Target, ABC-three component system middle component 6 from Marinobacter: MLLPSKSTRSSESIFCIASFVCNYIKDEEKTFDDVLEYLAEEYPKRVGVESLVLVFDFLYIIGKIEVSGDSFRIKL

Starting antibody Fv, with heavy (H:) and light (L:) chains each numbered sequentially: VH: EVQLQQSGAELVKPGASVKLSCKASGYTSTDYAIYWVKQRPGQGPEWIGEIDIEDGETKFNEKFKSKATLTVDKSSSTAYIQLSSLTSEDSAVYYCSSNEEDDTYSSIFFYWGQGTTLTVSS VL: DVVMTQTPKFLLVSAGDRVTITCKASQSVLMQLAWYQQKPGQSPKLLIYYAFIRFTGVPDRFTGSGYGTDFTFTISAVQAEDLAVYFCQQSSGGTVTFGGGTKLEIK

Predicted complex (target, then binder):
């Protein structure tokens, strides 16, 4: 996993959250806050800012998302 | 409320060493880090390094690795920076800074001490 | 080494003006960028972290945006108390570097 070990997140949790994010933004780009609100309503566990930052950074590193202004969208 | 209290101003001679302190209060655990920053007049800050309060692990800006030694007294929640072989280039304000306990992904300087002015005079 | 290039270095504006400051990173720093305000004679204060998240108590006229290499900090309507130096800071990849700063003066 690419994340620091001292305050590590479960890699399964990051992958699960990433799946929800990708599904949410697949048809229309969304802001960070839009995704936070979506996850607060639809994800079974609380997703905080740090967790979502880790998810976006992960998705960006693997080439799955890109930024358009202040919004995030699926790349390809 | 997290607060960082730094030691007072220092006037030292070239070639000497000095030890500056930063006392943290308002944390509920030892799961945080203290960062050290140098700022000369009219210049932007420079990161010196950081020390993890829990395990004493350090990271350094390579530029400062031979100049600075970072230590911590966990029982008093006090971090120290020792600067050695002082020259006039070491005259600056030295800040300590720290993170939020629940935000450890990135080195973000959430809280800042008041700064300690170090003057190295010939 | 990640070099942060901050522009402009100086701004002289009127109260109520919109201010825009940019930082460019020499390589991607992902979302790991913060903005600080340093008023004369004071310690820096955190305004924005993770590129756009306002720290507690920071007025909503301060905003940030960007991801990767190009980042923008905006004051929507400058007030007299905003006289300060502003600088960005990256922390990606285990090192920390700061931008050179932008001095904001109000006429």
């Amino acid at each position: 996993m690419l994340l620091p070990s001292k305050s590590t997140r479960s890699s399964e949790s990051i992958f699960c959250i990433a799946s929800f994010v990708c599904n949410y933004i697949k048809d229309e780009e969304k802001t960070f806050d839009d995704v936070l609100e979506y996850l607060a309503e639809e994800y079974p566990k609380r997703v905080g800012v740090e967790s979502l930052v880790l998810v976006f950074d992960f998705l960006y590193i693997i080439g799955k998302i890109e930024v358009s202004g202040d919004s995030f969208r699926i790349k390809l | 409320e997290v607060q960082l209290q730094q030691s007072g101003a220092e006037l030292v001679k070239p070639g000497a060493s000095v030890k500056l302190s930063c006392k943290a209060s308002g944390y509920t655990s030892t799961d945080y880090a203290i960062y050290w920053v140098k700022q000369r007049p009219g210049q932007g800050p420079e990161w010196i390094g950081e020390i993890d309060i829990e395990d004493g692990e350090t990271k350094f800006n390579e530029k400062f690795k031979s100049k600075a030694t970072l230590t911590v007294d966990k029982s008093s929640s006090t971090a120290y920076i020792q600067l050695s072989s002082l020259t006039s280039e070491d005259s600056a304000v030295y800040y300590c800074s720290s993170n939020e306990e629940d935000d450890t992904y990135s080195s973000i300087f959430f809280y800042w001490g008041q700064g300690t002015t170090l003057t190295v005079s010939s | 080494d990640v070099v942060m290039t901050q522009t402009p270095k100086f701004l002289l504006v009127s109260a109520g003006d919109r201010v825009t400051i940019t930082c460019k990173a020499s390589q991607s720093v992902l979302m790991q960028l913060a903005w600080y305000q340093q008023k004369p004679g004071q310690s820096p204060k955190l305004l924005i972290y993770y590129a756009f998240i306002r720290f507690t108590g920071v007025p909503d006229r301060f905003t940030g945006s960007g991801y990767g290499t190009d980042f923008t900090f905006t004051i929507s309507a400058v007030q007299a108390e905003d006289l300060a130096v502003y600088f960005c800071q990256q922390s990606s990849g285990g090192t920390v570097t700061f931008g050179g700063g932008t001095k904001l003066e109000i006429k």

All structures and binding outcomes here come from computational prediction, and none has been measured.

## Round 1

Mutating H: tyrosine 32 to valine leaves predicted binding essentially unchanged. This CDR-H1 position makes no lasting contact with either side chain, which probably explains the tolerance. H:Tyr105 stops packing against the target's Asp57, at no evident cost. The starting design remains the incumbent.

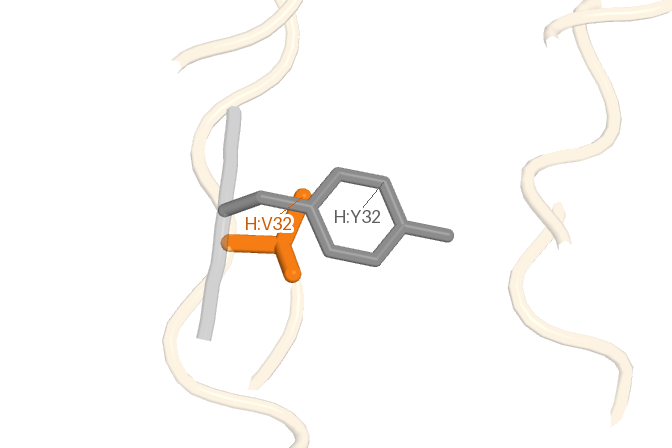
H: tyrosine 32 to valine, with no target residue near enough to draw; close-ups show the old side chain in gray, the new in orange and target residues in blue. Dashes in these pictures mark polar contacts in a single prediction; the discussion ignores those that don't recur across predictions.

## Round 2

With L: leucine 30 to phenylalanine, L: tyrosine 50 to asparagine and L: phenylalanine 52 to valine, predicted binding is greatly reduced. In the incumbent, L:Leu30 of CDR-L1 rests against the target's Asp57, Tyr60 and Ile61. In CDR-L2, L:Tyr50 covers target Val49 and Val53, and L:Phe52 meets target Phe32. The variant cannot be placed reliably, perhaps because so much nonpolar packing is disturbed at once, and is discarded.

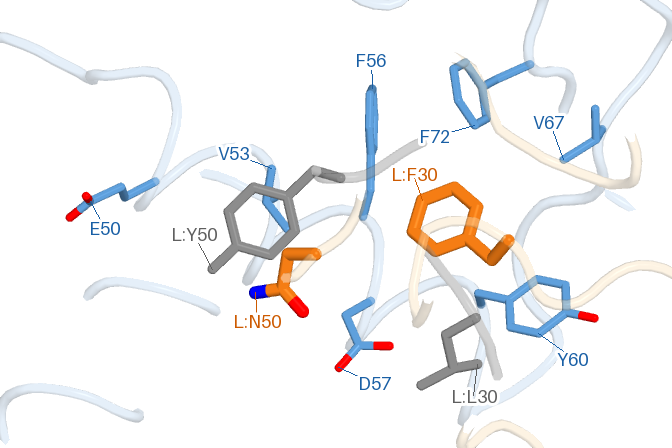
L: leucine 30 to phenylalanine and L: tyrosine 50 to asparagine, with target residues including Val53, Asp57 and Tyr60.

## Round 3

Predicted binding is improved by H: threonine 104 to serine together with L: serine 28 to leucine. In CDR-H3, serine keeps the backbone hydrogen bond to the target's Glu50 but loses threonine's bond to target Ser7. In CDR-L1, leucine lies against target Tyr60, which serine only grazed. That added nonpolar contact is a plausible source of the gain, though the pair is not separated here. Both mutations enter the incumbent.

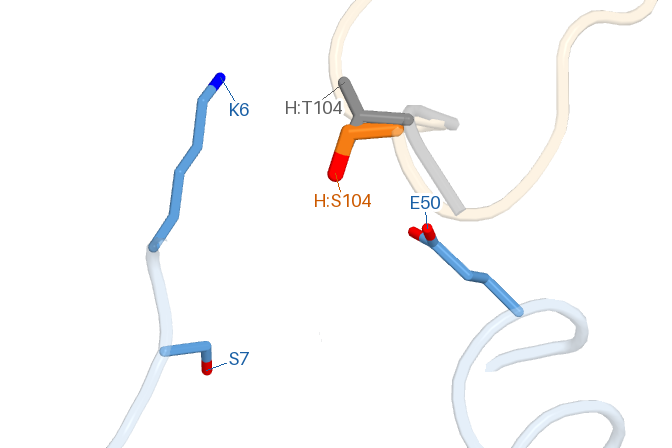
H: threonine 104 to serine, beside target Lys6, Ser7 and Glu50.

## Round 4

Three mutations, H: tyrosine 105 to phenylalanine, L: phenylalanine 52 to leucine and L: serine 92 to alanine, reduce predicted binding. H:Tyr105 lay across the target's Glu50, Val53, Leu54 and Asp57, hydrogen bonding to Asp57 and, through the backbone, to Glu50. Phenylalanine, lacking the hydroxyl, keeps only packing against Glu50. L:Leu52 still meets target Phe32, and L:92 in CDR-L3 has no stable contact either way. The pose shifts and L:Met31 loses its backbone bond to target Asp57, so the cost may be spread across the interface. The incumbent stays.

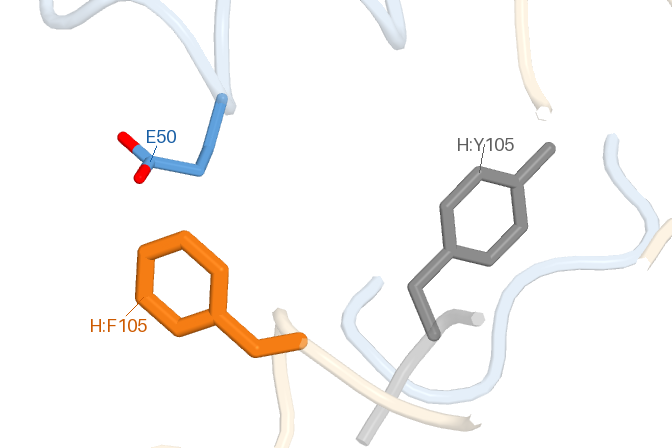
H: tyrosine 105 to phenylalanine near target Glu50, with the old binder laid onto the new pose.

## Round 5

Combining H: aspartate 102 to glycine, H: tyrosine 105 to alanine and L: leucine 30 to glutamine reduces predicted binding sharply. H:Asp102 only brushed the target's Glu50, but the other mutations remove a broad aromatic contact and put a polar amide where leucine met target Tyr60 and Ile61. These losses may together explain why no dependable pose emerges. Nothing is kept.

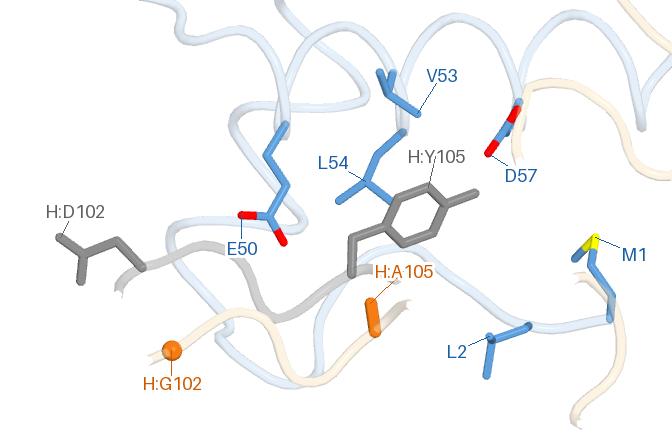
H: tyrosine 105 to alanine and H: aspartate 102 to glycine, with target residues including Glu50, Val53, Leu54 and Asp57.

## Round 6

On its own, L: isoleucine 53 to leucine improves predicted binding. Both isomers contact the target's Phe32 and Val49 from CDR-L2, and L:Met31 now also reaches target Phe72. Leucine branches farther from the backbone, which may let the light chain settle more closely onto this hydrophobic patch. The mutation is carried forward.

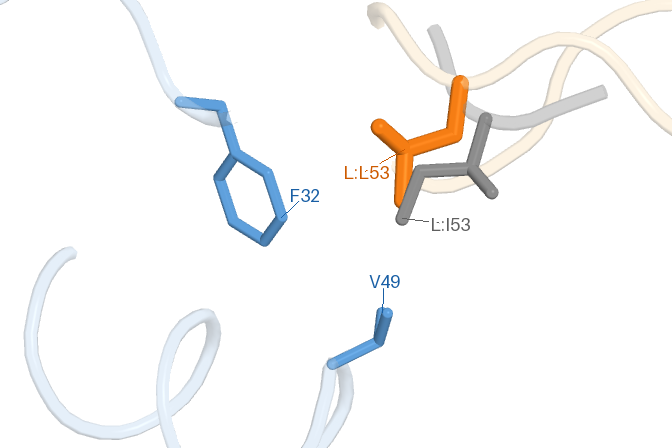
L: isoleucine 53 to leucine, against target Phe32 and Val49.

## Round 7

The variant with L: leucine 28 to phenylalanine, L: leucine 30 to histidine and L: phenylalanine 52 to tyrosine shows greatly reduced predicted binding. Rings replace both leucines beside the target's Tyr60, and L:52, by now lying against target Asp70 and Phe72, gains a hydroxyl. Crowding is possible, but the modelled complex is too uncertain to locate the problem. The incumbent is retained.

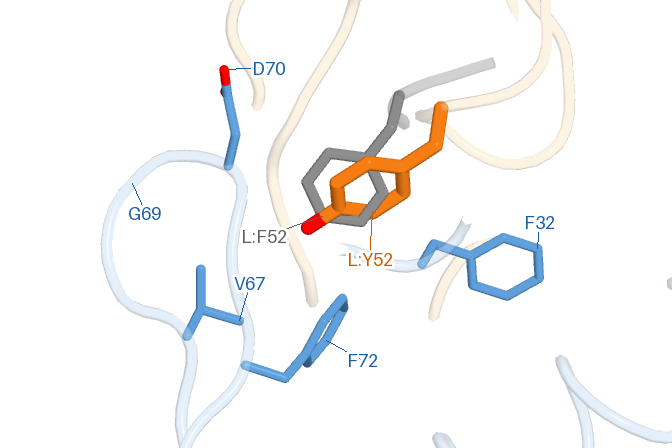
L: phenylalanine 52 to tyrosine, with target residues including Phe32, Asp70 and Phe72.

## Round 8

After H: tyrosine 105 to asparagine and L: phenylalanine 52 to arginine, predicted binding is improved. Asparagine gives up tyrosine's extensive packing and hydrogen bonds, and only skims the target's Glu50. L:Arg52 lies against target Phe32 and Phe72, aromatic partners that can suit its long chain and flat, charged tip. L:Met31 gains contact with target Phe56 but loses its backbone bond to Asp57, and L:Leu28 loosens from target Tyr60. With so much lost, the contacts do not readily explain the gain. This variant becomes the incumbent.

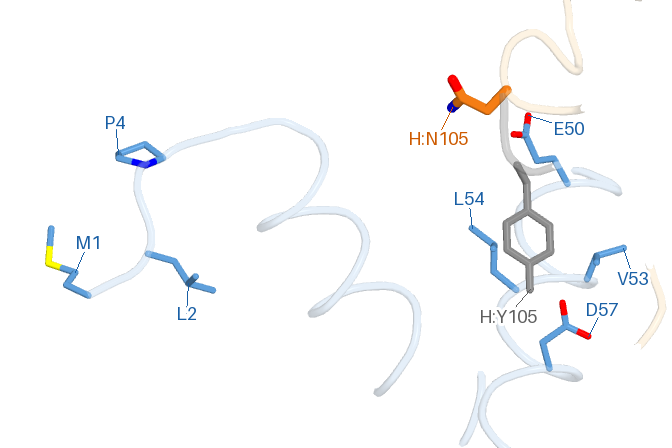
H: tyrosine 105 to asparagine, with target residues including Glu50, Val53, Leu54 and Asp57.

## Round 9

Next come H: serine 104 to lysine, L: leucine 30 to valine and L: leucine 53 to arginine, and predicted binding is strongly reduced. The lysine makes only glancing contact with the target's Lys6 and Glu50, and the shorter valine misses target Ile61. L:Arg53 forms a salt bridge with target Asp33 but leaves Phe32. L:Arg52 comes away from both its aromatic partners, and framework residue L:Tyr67 loses its bond to the backbone of target Phe56. The salt bridge, new CDR-H3 backbone bonds to Glu50 and renewed L:Leu28 packing apparently cannot compensate. All three mutations are dropped.

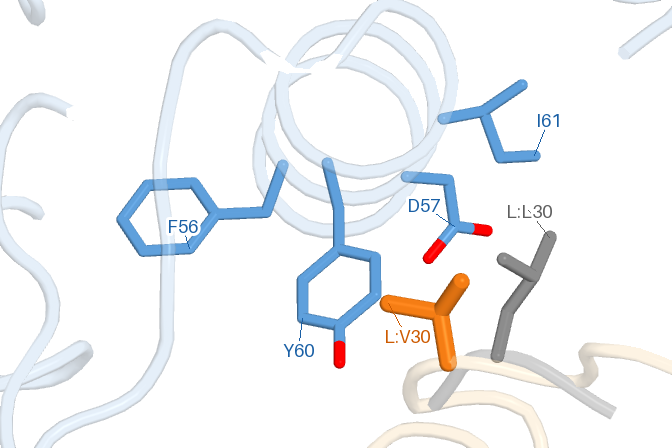
L: leucine 30 to valine, facing target Phe56, Asp57, Tyr60 and Ile61.

## Round 10

Pairing L: leucine 30 to arginine with L: tyrosine 49 to tryptophan reduces predicted binding severely. Framework residue L:Tyr49 had no consistent target contact. Arginine could in principle pair with the target's Asp57, but it replaces leucine's compact fit against Tyr60 and Ile61, and no credible pose results. The bulkier tryptophan may also contribute. The incumbent holds.

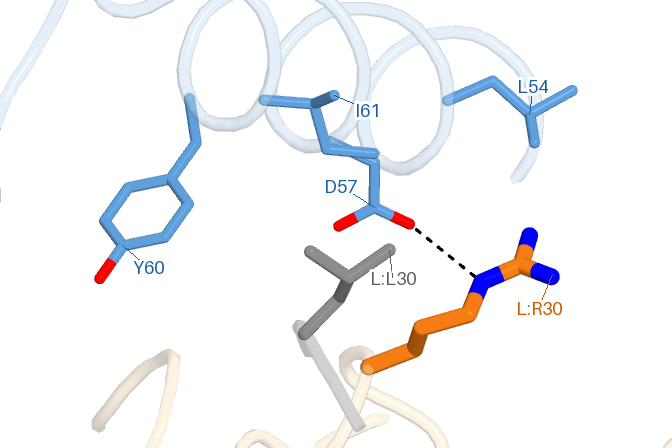
L: leucine 30 to arginine, near target Leu54, Asp57, Tyr60 and Ile61.

## Round 11

Predicted binding is much reduced with L: arginine 52 to glutamine and L: leucine 53 to tyrosine. Glutamine loses the target's Phe72 and scarcely reaches Phe32 and Asp33. Tyrosine keeps leucine's partners and adds a hydrogen bond to Asp33. L:Leu28 returns to target Tyr60, but L:Met31 and L:Tyr67 both stop packing against target Phe56. As in round 9, a polar gain at Asp33 seems not to repay lost aromatic contacts. Neither mutation is adopted.

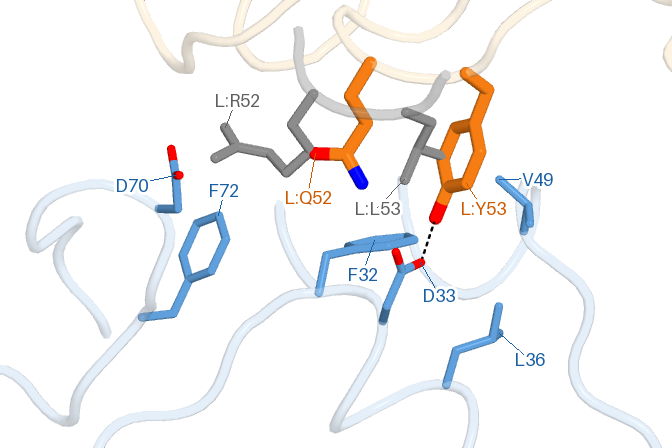
L: leucine 53 to tyrosine and L: arginine 52 to glutamine, with target residues including Phe32, Asp33, Val49 and Phe72.

## Round 12

Changing H: glutamate 100 to proline leaves predicted binding about the same. Neither residue engages the target from this part of CDR-H3, and the loop appears to tolerate both the lost charge and the stiffer backbone. The incumbent keeps glutamate.

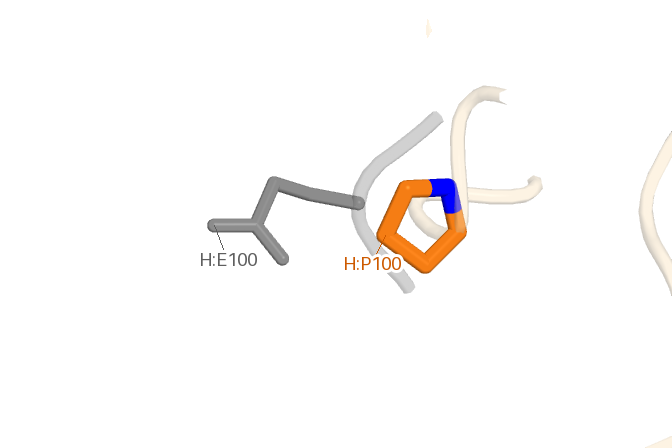
H: glutamate 100 to proline, with no target residue close enough to show.

## Round 13

With H: aspartate 103 to glutamate, H: asparagine 105 to aspartate and H: serine 106 to aspartate, predicted binding is reduced. H:Glu103 eases away from the close approach that aspartate made to the target's Glu50, but H:Asp105 puts another negative charge beside it. H:Asp106 finds no partner. Repulsion plausibly outweighs the light chain's gains: L:Leu28 against target Tyr60, a hydrogen bond from L:Gln32 to target Asp57, and a salt bridge from L:Arg52 to target Asp70. The variant is set aside.

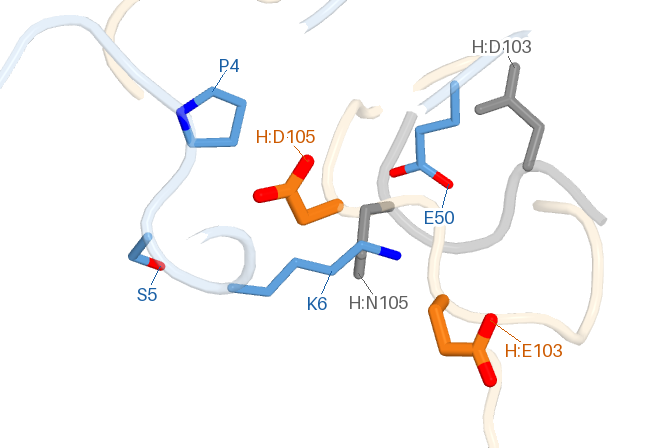
H: asparagine 105 to aspartate and H: aspartate 103 to glutamate, near target Pro4, Ser5, Lys6 and Glu50.

## Round 14

Together, H: aspartate 103 to proline and L: leucine 30 to glutamine greatly reduce predicted binding. Proline removes a negative charge near the target's Glu50 but constrains the loop, and glutamine again replaces the hydrophobic contact with target Tyr60 and Ile61. The pose is unresolved, as in round 5. The shared glutamine is suspect, although never tested alone. The incumbent stands.

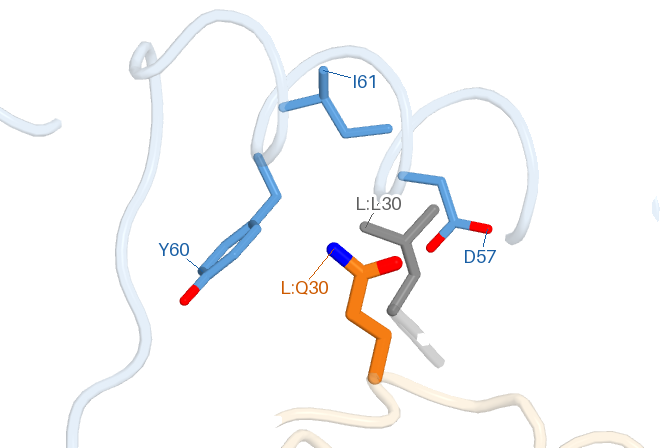
L: leucine 30 to glutamine, beside target Asp57, Tyr60 and Ile61.

## Round 15

Introducing H: asparagine 105 to tyrosine and H: serine 106 to lysine leaves predicted binding heavily reduced. The restored tyrosine recovers none of its earlier contacts, the lysine finds no steady partner, and L:Leu53 loses the target's Val49. These changes explain little of so large a drop. Both mutations are discarded.

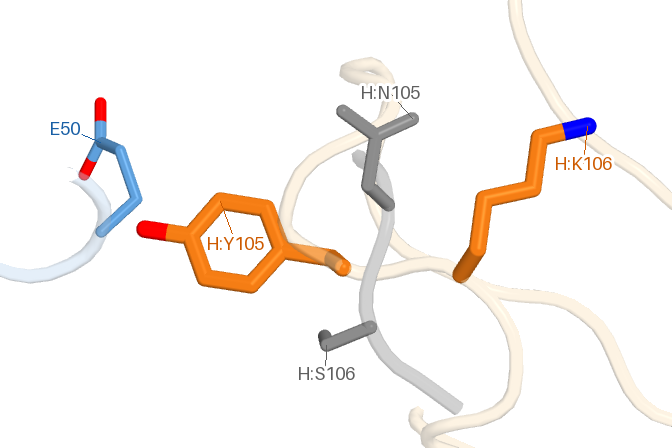
H: asparagine 105 to tyrosine and H: serine 106 to lysine, near target Glu50.

## Round 16

Under H: asparagine 105 to tyrosine, L: glutamine 32 to lysine and L: arginine 52 to methionine, predicted binding is roughly unchanged. Tyrosine only skims the target's Glu50, and lysine loses glutamine's faint contacts with target Val53 and Asp57. Methionine keeps target Phe72 and trades Phe32 for Asp70. L:Ser65 now meets target Gly69 and L:Gly66 bonds to it backbone to backbone, perhaps offsetting L:Met31's loss of target Phe56. The incumbent is not replaced.

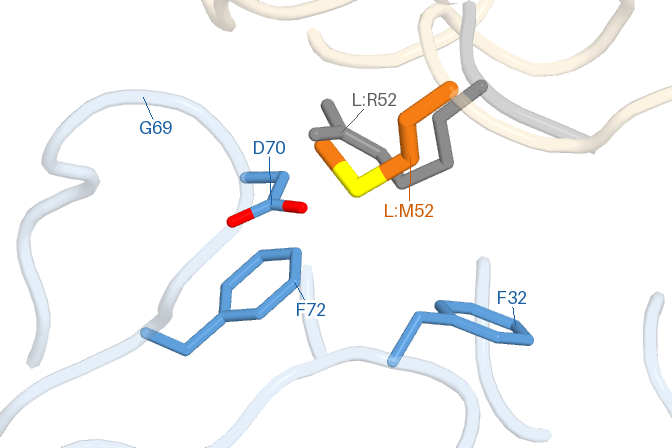
L: arginine 52 to methionine, among target Phe32, Gly69, Asp70 and Phe72.

## Round 17

Reverting L: leucine 28 to serine reduces predicted binding. Leucine only lightly touches the target's Tyr60 in the incumbent, and serine makes no stable contact. This isolated change suggests that even marginal nonpolar cover helps here, and supports a role for leucine in round 3. L:Leu28 stays.

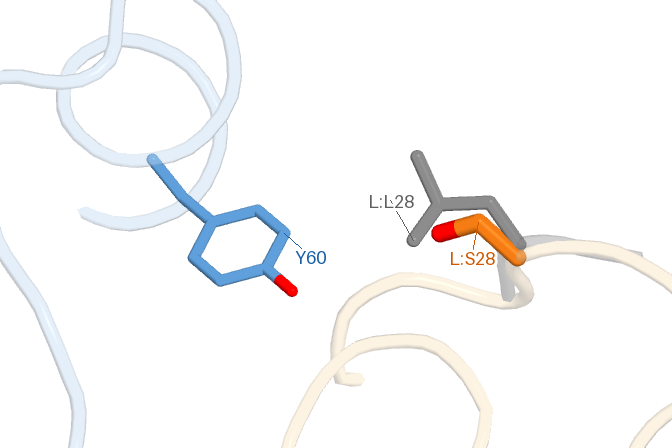
L: leucine 28 to serine, next to target Tyr60.

## Round 18

The combination of H: aspartate 102 to lysine, H: aspartate 103 to arginine and H: asparagine 105 to histidine improves predicted binding. Neither basic residue makes a lasting contact, but two negative charges near the target's Glu50 are gone. Where asparagine hardly reached Glu50, histidine hydrogen bonds to it through side chain and backbone, and lies against target Glu50, Val53 and Leu54. L:Tyr50 gains packing and a hydrogen bond with Glu50, and L:Gln32 bonds to target Asp57. Charge relief and histidine's fit may both contribute. All three mutations are kept.

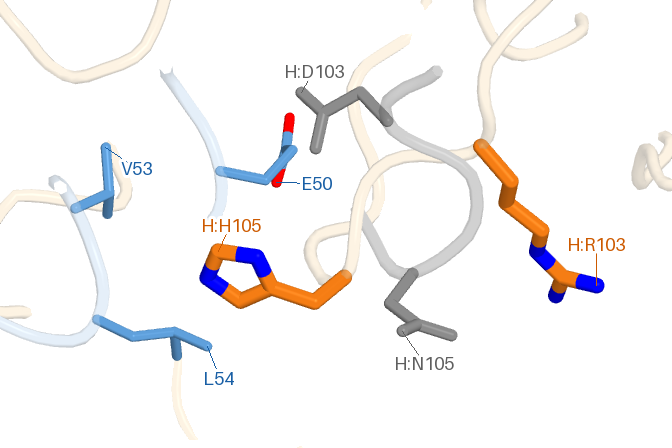
H: asparagine 105 to histidine and H: aspartate 103 to arginine, with target Glu50, Val53 and Leu54.

## What the predictions favor

The round 18 design is the best overall, with a confidently modelled interface and predicted binding greatly improved over the start. It carries H:Lys102, H:Arg103, H:Ser104, H:His105, L:Leu28, L:Arg52 and L:Leu53.

Final sequence: VH: EVQLQQSGAELVKPGASVKLSCKASGYTSTDYAIYWVKQRPGQGPEWIGEIDIEDGETKFNEKFKSKATLTVDKSSSTAYIQLSSLTSEDSAVYYCSSNEEKRSHSSIFFYWGQGTTLTVSS VL: DVVMTQTPKFLLVSAGDRVTITCKASQLVLMQLAWYQQKPGQSPKLLIYYARLRFTGVPDRFTGSGYGTDFTFTISAVQAEDLAVYFCQQSSGGTVTFGGGTKLEIK

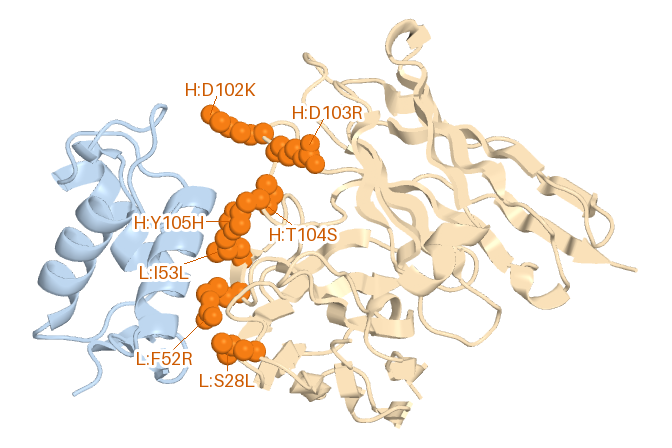
The whole final complex, with the target in pale blue, the binder in pale orange and side chains that differ from the start as orange spheres.

The predictions favor hydrophobic cover over the target's helical face and neighboring strands, supplied mostly by the light chain. L:Leu30 fits against target Asp57, Tyr60 and Ile61, with L:Leu28 helping nearby. L:Met31 covers target Phe32, Val53 and Phe56, while framework L:Tyr67 spans Phe56, Tyr60, Val67 and Phe72. Leucine is preferred to isoleucine at L:53, against target Phe32 and Val49, and L:52 accommodates a long side chain such as arginine against Phe32 and Phe72.

The target's two central acidic residues favor hydrogen bonding partners: H:Ser104, H:His105 and L:Tyr50 for Glu50, and L:Gln32, L:Tyr67 and the L:Met31 backbone for Asp57.

The predictions argue against adding acidic residues near target Glu50, and against gaining polar contacts to target Asp33 at the expense of aromatic packing. Replacing L:Leu30 also looks risky: every variant doing so has greatly reduced predicted binding, although each carries other mutations too.